Design review of a minibinder against an alphaproteobacterial aminomethyltransferase

Target sequence: MSELKQTQLHARHVAAGAKMVPFAGYEMPVQYPLGIMREHLHTREKCGLFDVSHMGQCFIIADDGTFVTAAKALEKLVPADIQSLEPGQQRYSQFLNKDGGILDDLMISRLCLDGHEHWLYLVVNAGCKHQDYAHLEKHLPDGIKLSIKDDSISLIALQGPKAADVLGDMAPALKDLTFMTHTDLPVGKNDIWCHVSRSGYTGEDGYELAVKHEDVDRFVEEMLEYKDVELIGLGARDSLRMEAGLCLYGHDIDTTVSPIEAGLIWSVPKHRRNGGDYFGAARIKADIADKQSKRLVGILPEGRAPAREHTEIQDLDGNTIGEITSGGFGPSVGGPVAMGYVARSHIKAGKDLNLIVRGKARPAKVVKLPFVPHNYHRG

Starting binder sequence: MPEMLRSPEAVERIREALRDLDREDAEEVVGEIFGLPHSKRIRRLYGEVREEDVEELEEILRLLMS

Predicted starting complex, target first:
Amino acid sequence: MSELKQTQLHARHVAAGAKMVPFAGYEMPVQYPLGIMREHLHTREKCGLFDVSHMGQCFIIADDGTFVTAAKALEKLVPADIQSLEPGQQRYSQFLNKDGGILDDLMISRLCLDGHEHWLYLVVNAGCKHQDYAHLEKHLPDGIKLSIKDDSISLIALQGPKAADVLGDMAPALKDLTFMTHTDLPVGKNDIWCHVSRSGYTGEDGYELAVKHEDVDRFVEEMLEYKDVELIGLGARDSLRMEAGLCLYGHDIDTTVSPIEAGLIWSVPKHRRNGGDYFGAARIKADIADKQSKRLVGILPEGRAPAREHTEIQDLDGNTIGEITSGGFGPSVGGPVAMGYVARSHIKAGKDLNLIVRGKARPAKVVKLPFVPHNYHRG
Amino acid sequence: MPEMLRSPEAVERIREALRDLDREDAEEVVGEIFGLPHSKRIRRLYGEVREEDVEELEEILRLLMS
């Protein structure tokens, strides 16, 4: 049995009374004594502090010192436009296999730190990171360095309507940062250097921060001095993202689906939708054109009974038309929420479905995602 | 005893979420709210349900369904 890794905040989680569970090879907090429901609601009402240091991080750097060389290389592996990133911008995308199936989803940033504007910074999912690093090693051409940072840089998030007040007090410039942009600066009373993006996984306004391992616990100690900040576990992280209509790799997306089927066409710029020299280009074009291809949609069960992952979805005539991929209790919604793939005939909001639970049909409806409105700060 | 059960507002929200559920559905919702492997969403982090998890679920359900 392999021993579980620990983040730099592990001792703090334990001291705060967290229930620790194995996740992606790490011992991670599923919840604190406040409990999953209260942690979720606190994040929506004030702000929550998340340890996400188990995620993968790396830089991609061209030896020729140019951004465009690294960006062109990465564009072979993701459908996003990377060459158009300005320093300080970031973009969501996916690694695709040659058949257009999703290998992982990720955040890609062009640094704005002086002397580093040619660097790409990638944040990838914890459970996929070793696969992603191998994929990059295999397909990046000679002359491009992959620099993995998992063992030196921690990741945290502060999410919720009060997040900007807290971080703006610690570093006033952060109030001016807009959604999907980032900066590097000293933060807090100890001038701890952070890479700070205005982004998150909750649908709320908030920040994600990269902080050196040796500094992160002291930085978190300062953040916890603010009354509006509570520690948040993985349980609430999942219910928050589900209500926000955000995908979870390995559940809503995997190698069996394309970005088009997953409702992620917005992440594929128009000029890359009609073919191109990148993994998955043909599948993306085909799925955009296919009037019969399935789509990921929001699904609201009638009543209070939860929908479970893998629940069969039928139309009202008893034909199988899809499957639930995420389902659970939404504390802000006050009832069950779900996401799942359905046949193209049933993607319109308001369509009636049956969820087959223990051999019985339970009525549900297709709804437009998200279940709770996003509150991103777009300036 | 979980901290959420000390809050009348939280208890009311949870009881409303459990209204009219059969036992198996109620176990799923309680597992999600309280971080127990009885929920499939939480259980993906565990290989097996432990005896103490069963005992905790039973106590929570007793308090909520009384």

All structures and mutation effects described here come from computational prediction, not from measurement.

1. E28P/I33M/L36A is predicted to bind far more weakly than the starting design, which stays as the current lead. In the starting binder's helix 2, E28 forms a salt bridge with target R308, and I33 rests against target F329. Binder loop residue L36 only grazes target K19. The variant cannot be placed reliably on the target. Proline may disrupt the helix as well as remove the salt bridge, but the three effects cannot be separated.

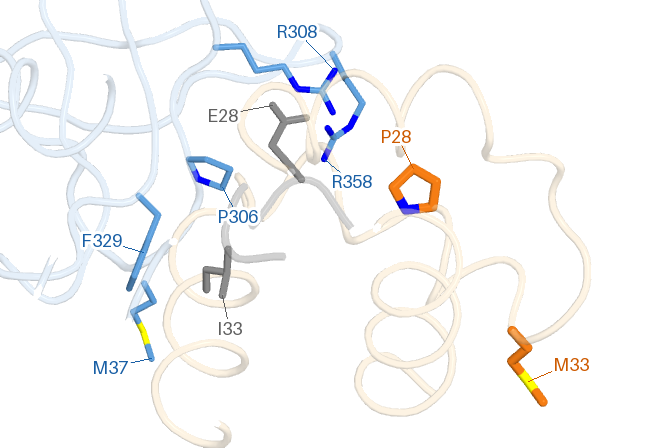
I33M and E28P are overlaid on the earlier pose near target P306, R308 and F329, with old side chains gray, new ones orange and target residues blue. Here and below, any dashes link polar atoms that lie close in one sampled model; the text goes by what most predictions agree on, which may be fewer bonds.

2. M4F/E28Y/E51R is a poorer predicted binder and is dropped. In the binder's opening loop, F4 keeps contact with target M37 and R38 but not G35. Binder Y28 trades the salt bridge with target R308 for a hydrogen bond to the backbone of target G327. Position 51, in helix 4, makes no lasting contact in either form. The lost charge pair and the bulkier residue at position 4 could both contribute.

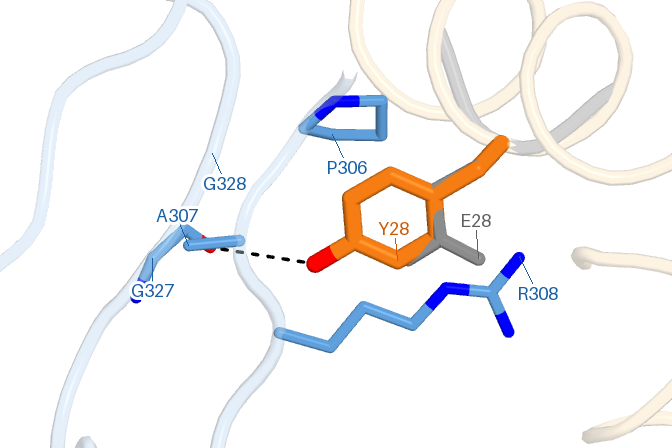
E28Y is shown with target P306, R308 and G327.

3. R13A is predicted to be damaging, so the current lead stands. From binder helix 1, R13 lies against target M37 and L41 and hydrogen-bonds to the backbone of target P331. Alanine keeps none of this, and neighbouring binder I14 also loses target M37. Arginine's long, partly nonpolar side chain probably helps seat the helix on this hydrophobic patch.

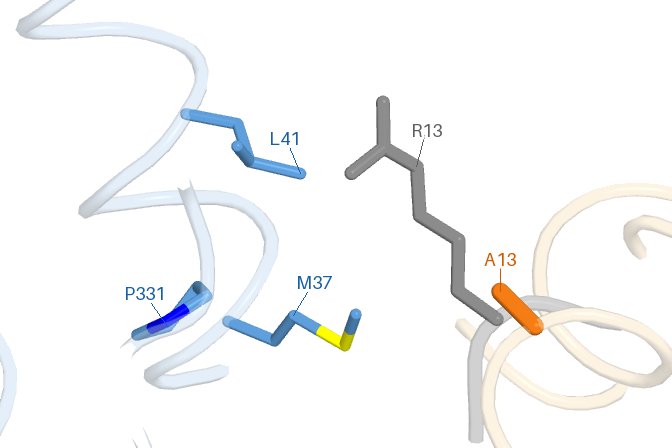
R13A is shown with target M37, L41 and P331.

4. With M4F alone, predicted binding is weaker, and the mutation is not kept. Binder M4 sits against target G35, M37 and R38, whereas F4 holds no consistent contact here. A rigid ring seems to suit this surface less well than a flexible aliphatic chain, which may explain part of variant 2.

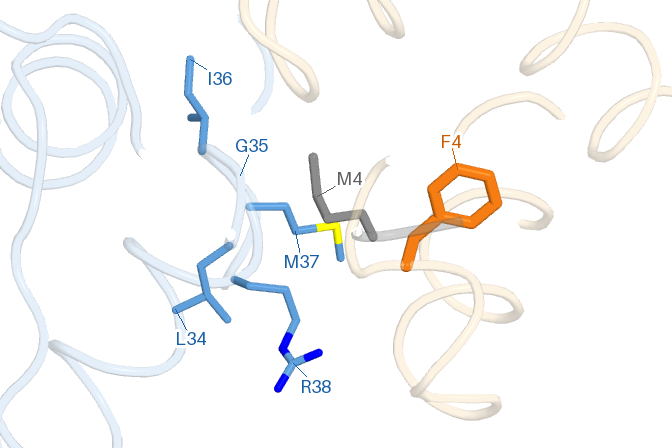
M4F is shown beside target G35, M37 and R38.

5. K40H is predicted to bind more tightly and becomes the current lead. In binder helix 3, K40 touches target R308, bringing two positive charges together. Histidine preserves the contact while being mostly neutral, so relief of repulsion is the likely benefit. Nearby, binder D25 shifts its contact from target P306 to A305.

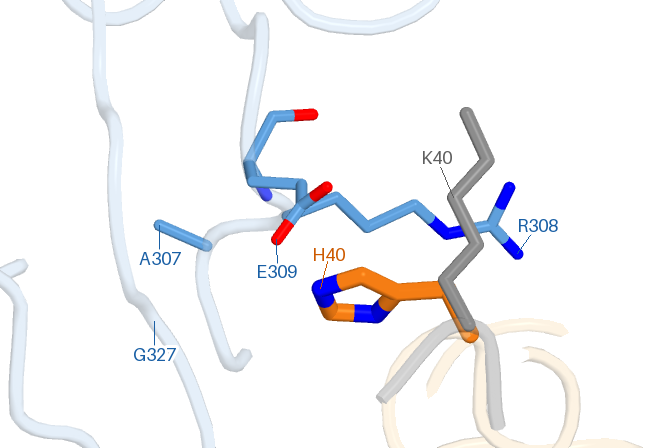
K40H is shown with target R308 and E309.

6. For R13K/L21R/H40W, predicted binding is far weaker, and the current lead is unchanged. Beforehand, binder R13 contacts target M37 and L41, binder loop residue L21 lies against target R304 and A305, and binder H40 meets target R308. No dependable binding arrangement emerges for the variant. Arginine at 21 may repel target R304, and tryptophan at 40 may be too bulky, but neither is tested alone.

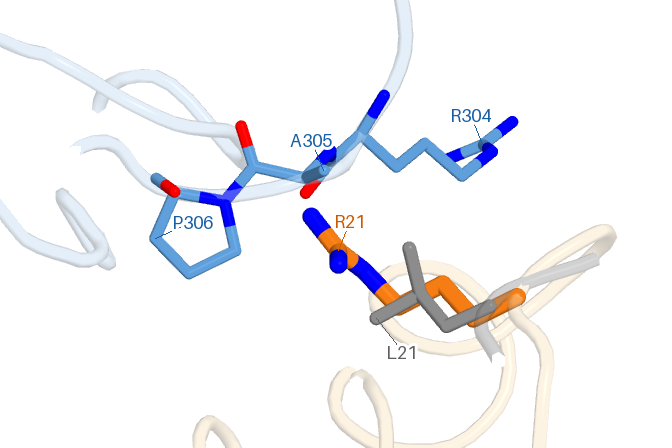
L21R is overlaid on the earlier pose beside target R304, A305 and P306.

7. M4L/S7D/E32Q is predicted to be advantageous, and all three mutations are carried forward. In the binder's opening loop, L4 retains contact with target M37, while D7 forms a salt bridge with target R38, which serine hardly reached. In helix 2, binder Q32 keeps glutamate's hydrogen bond to the backbone of target F329 without the charge. Binder R41 also gains a salt bridge with target E309. The new charge pairs plausibly help, though no single mutation can take the credit.

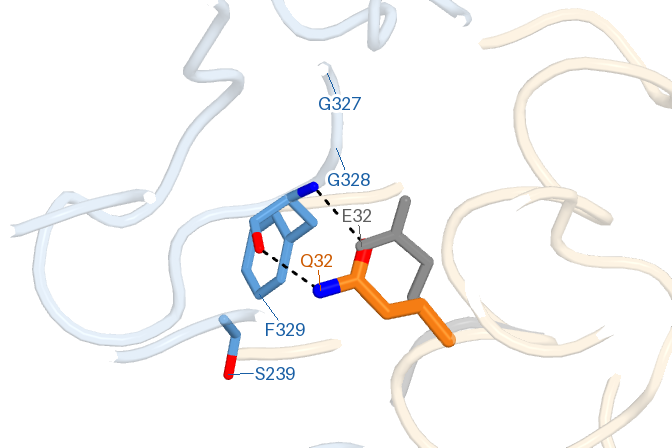
E32Q is shown with target S239, G328 and F329.

8. A17I is predicted to be tolerated, with essentially no change in binding, and is not adopted. Alanine and isoleucine at this helix 1 position both touch target F329. Elsewhere, binder I33 loses its backbone hydrogen bond with target I36, and binder R19 stops leaning on target R304. These losses may offset any benefit of the larger hydrophobic side chain.

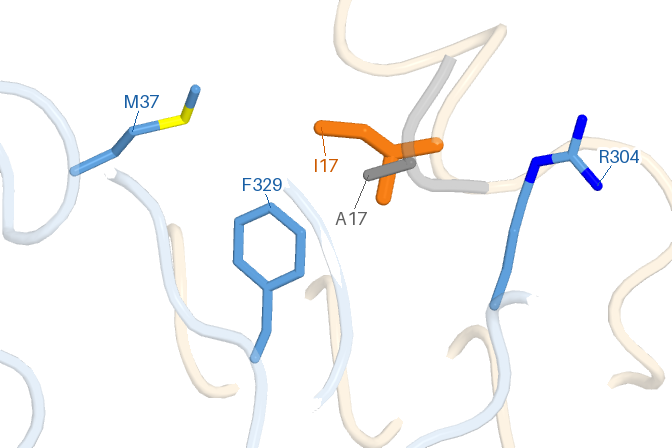
A17I is shown with target M37, R304 and F329.

9. A17I/P37R/I42M is a better predicted binder and takes over as the current lead. Binder I17 again meets target F329. In the loop after helix 2, binder R37 brushes target M20, V21 and P22, where proline had no regular contact. In helix 3, binder M42 touches target V30 more lightly than isoleucine did, while binder L45 and Y46 gain contacts with target H251 and F23, respectively. Since A17I alone is neutral, the gain probably involves P37R, I42M or the combination.

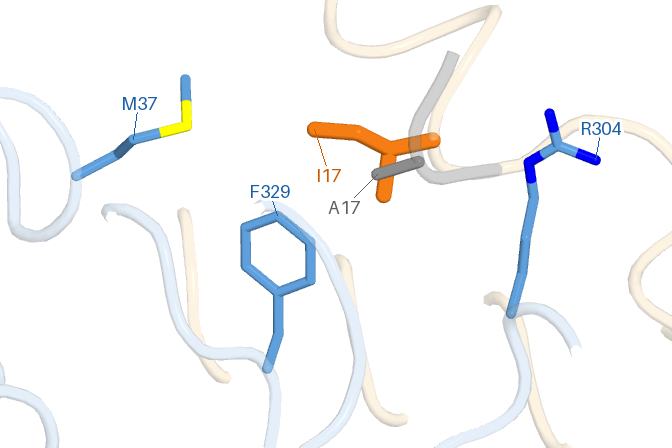
A17I, as part of the triple mutation, is shown near target M37, R304 and F329.

10. Predicted binding is stronger with H38A, which joins the current lead. Neither histidine nor alanine at this binder loop position engages the target consistently. Elsewhere, binder I33 regains target F329, and binder D53 replaces E56 as the salt-bridge partner of target K19. The effect appears indirect, and the contacts do not clearly explain it.

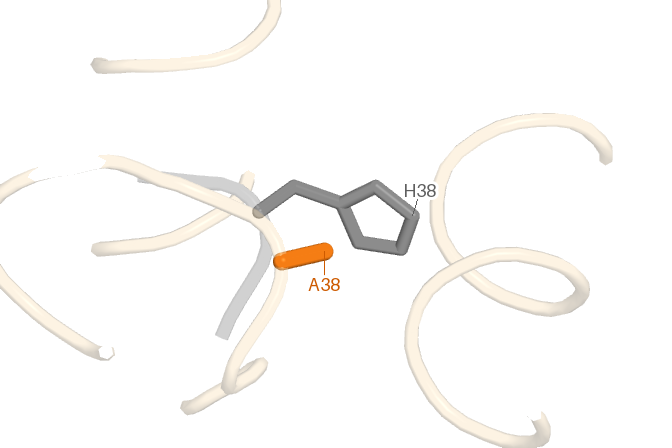
H38A is shown with no target residue near enough to draw.

11. H40P is predicted to bind more weakly, so histidine stays. Binder H40 rests against target R308, which proline only skims. One turn along helix 3, binder R44 loses its hydrogen bond to the backbone of target G250 and its contact with target H251. Proline probably disturbs the helix, suggesting that neutrality alone is not enough at position 40.

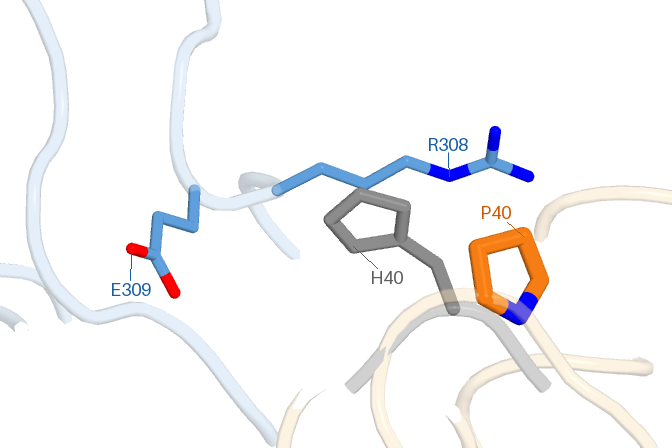
H40P is shown with target R308 and E309.

12. I14V/V29D/R41I is predicted to be severely damaging and is discarded. In the current lead, I14 in helix 1 touches target M37, and V29 in helix 2 touches target P306. Binder R41, in helix 3, forms salt bridges with target D238 and E309 and lies against target M242. The variant's placement is too uncertain to assign contacts. Removing the partner of those acidic residues and setting a charge against a nonpolar proline ring are both plausible causes.

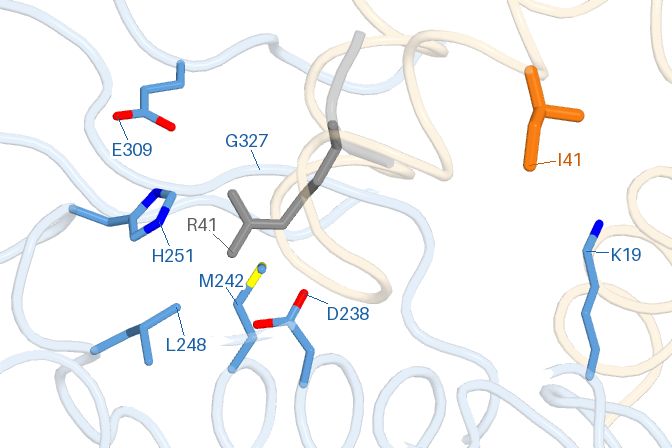
R41I is overlaid on the earlier pose among target D238, M242, H251 and E309.

13. E16Q/D22Y/R41N is a much poorer predicted binder, and the current lead remains. Each original residue pairs with opposite charge: binder E16 in helix 1 with target R304, binder loop residue D22 with target R358 and R362, and binder R41 with target D238 and E309. None of the neutral replacements maintains a contact, and the binder shifts on the target. Together, these salt bridges appear to hold it in position, although their individual shares are unknown.

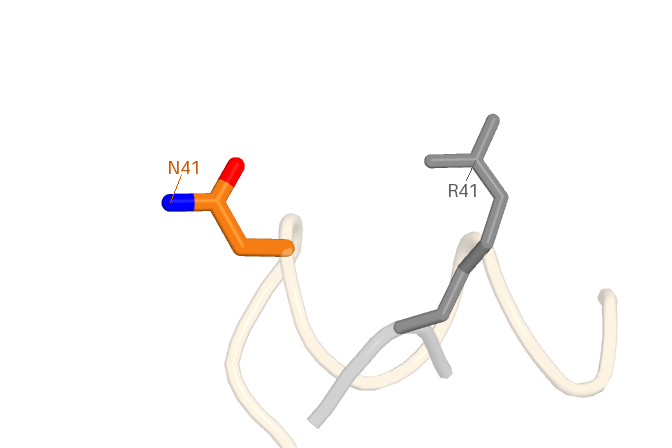
R41N is shown with the old binder overlaid on the new pose and no target residue within drawing range.

14. E28D/V29I/Q32E weakens predicted binding and is set aside. These helix 2 mutations keep their main partners: binder D28 pairs with target R308, binder I29 touches target P306, and binder E32 hydrogen-bonds to the backbone of target F329. However, positions 28 and 32 lose their packing against target P306 and F329, respectively. Binder E16 also loses its salt bridge with target R304, and binder I14 loses target M37. Even conservative changes here may unsettle the neighbouring helix.

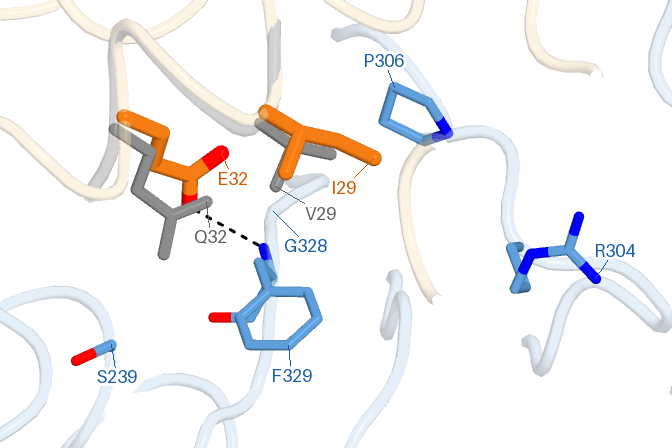
Q32E and V29I are shown with target P306, G328 and F329.

15. R37F is predicted to bind far more weakly and is not retained. In the current lead, loop residue R37 lies against target P22. Phenylalanine contacts target V21 instead, and binder R50 gains a hydrogen bond to the backbone of target M20. A long polar side chain may suit this loop better than an aromatic ring, but these modest contact changes do not explain so large a drop.

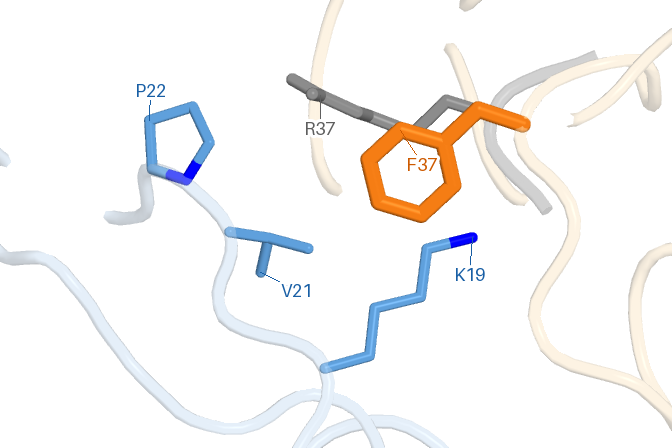
R37F is shown with target K19, V21 and P22.

The best design overall is variant 10, which carries M4L/S7D/A17I/E32Q/P37R/H38A/K40H/I42M. It is predicted to bind far more tightly than the starting design, and its interface is modelled with confidence.

Final binder sequence: MPELLRDPEAVERIREILRDLDREDAEEVVGQIFGLRASHRMRRLYGEVREEDVEELEEILRLLMS

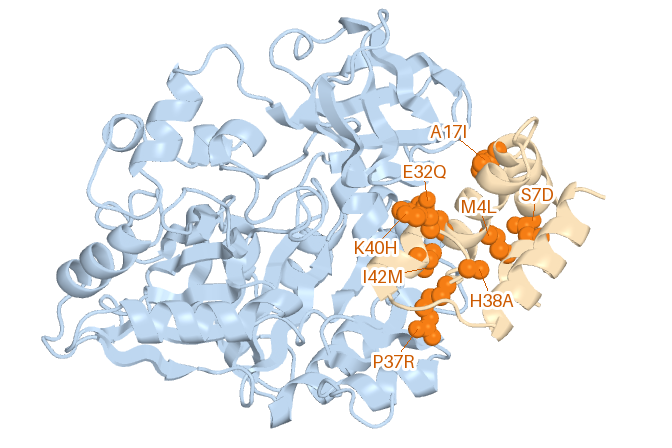
The final complex is shown with the target pale blue, the binder pale orange and side chains that differ from the start as orange spheres.

The predictions favor a binder that matches the target's charges patch by patch. Acidic binder residues at 16, 22, 24, 25 and 28 face target R304, R308, R358 and R362, while binder D7 and D53 pair with target R38 and K19, respectively. Binder R41 meets target D238 and E309, and binder R44 also pairs with E309. At binder position 40, beside target R308, mostly neutral histidine is preferred to lysine or proline.

For packing, the predictions favor aliphatic side chains at binder positions 4, 14, 17, 21, 29 and 33, covering target M37, A305, P306 and F329. Binder L45 lies against target H251, and aromatic binder Y46 against target V21, F23, V30 and L234. The favored design also has glutamine at 32 to hydrogen-bond with the target backbone, arginine at 37 and alanine at 38. Many of these preferences rest on modelled contacts or combined mutations.

Single mutations argue against phenylalanine at binder position 4 or 37, alanine at 13 and proline at 40. With less certainty about individual causes, the predictions also disfavor proline in helix 2, charged residues at binder positions 21 and 29, and removal of the salt bridges made by binder E16, D22 and R41.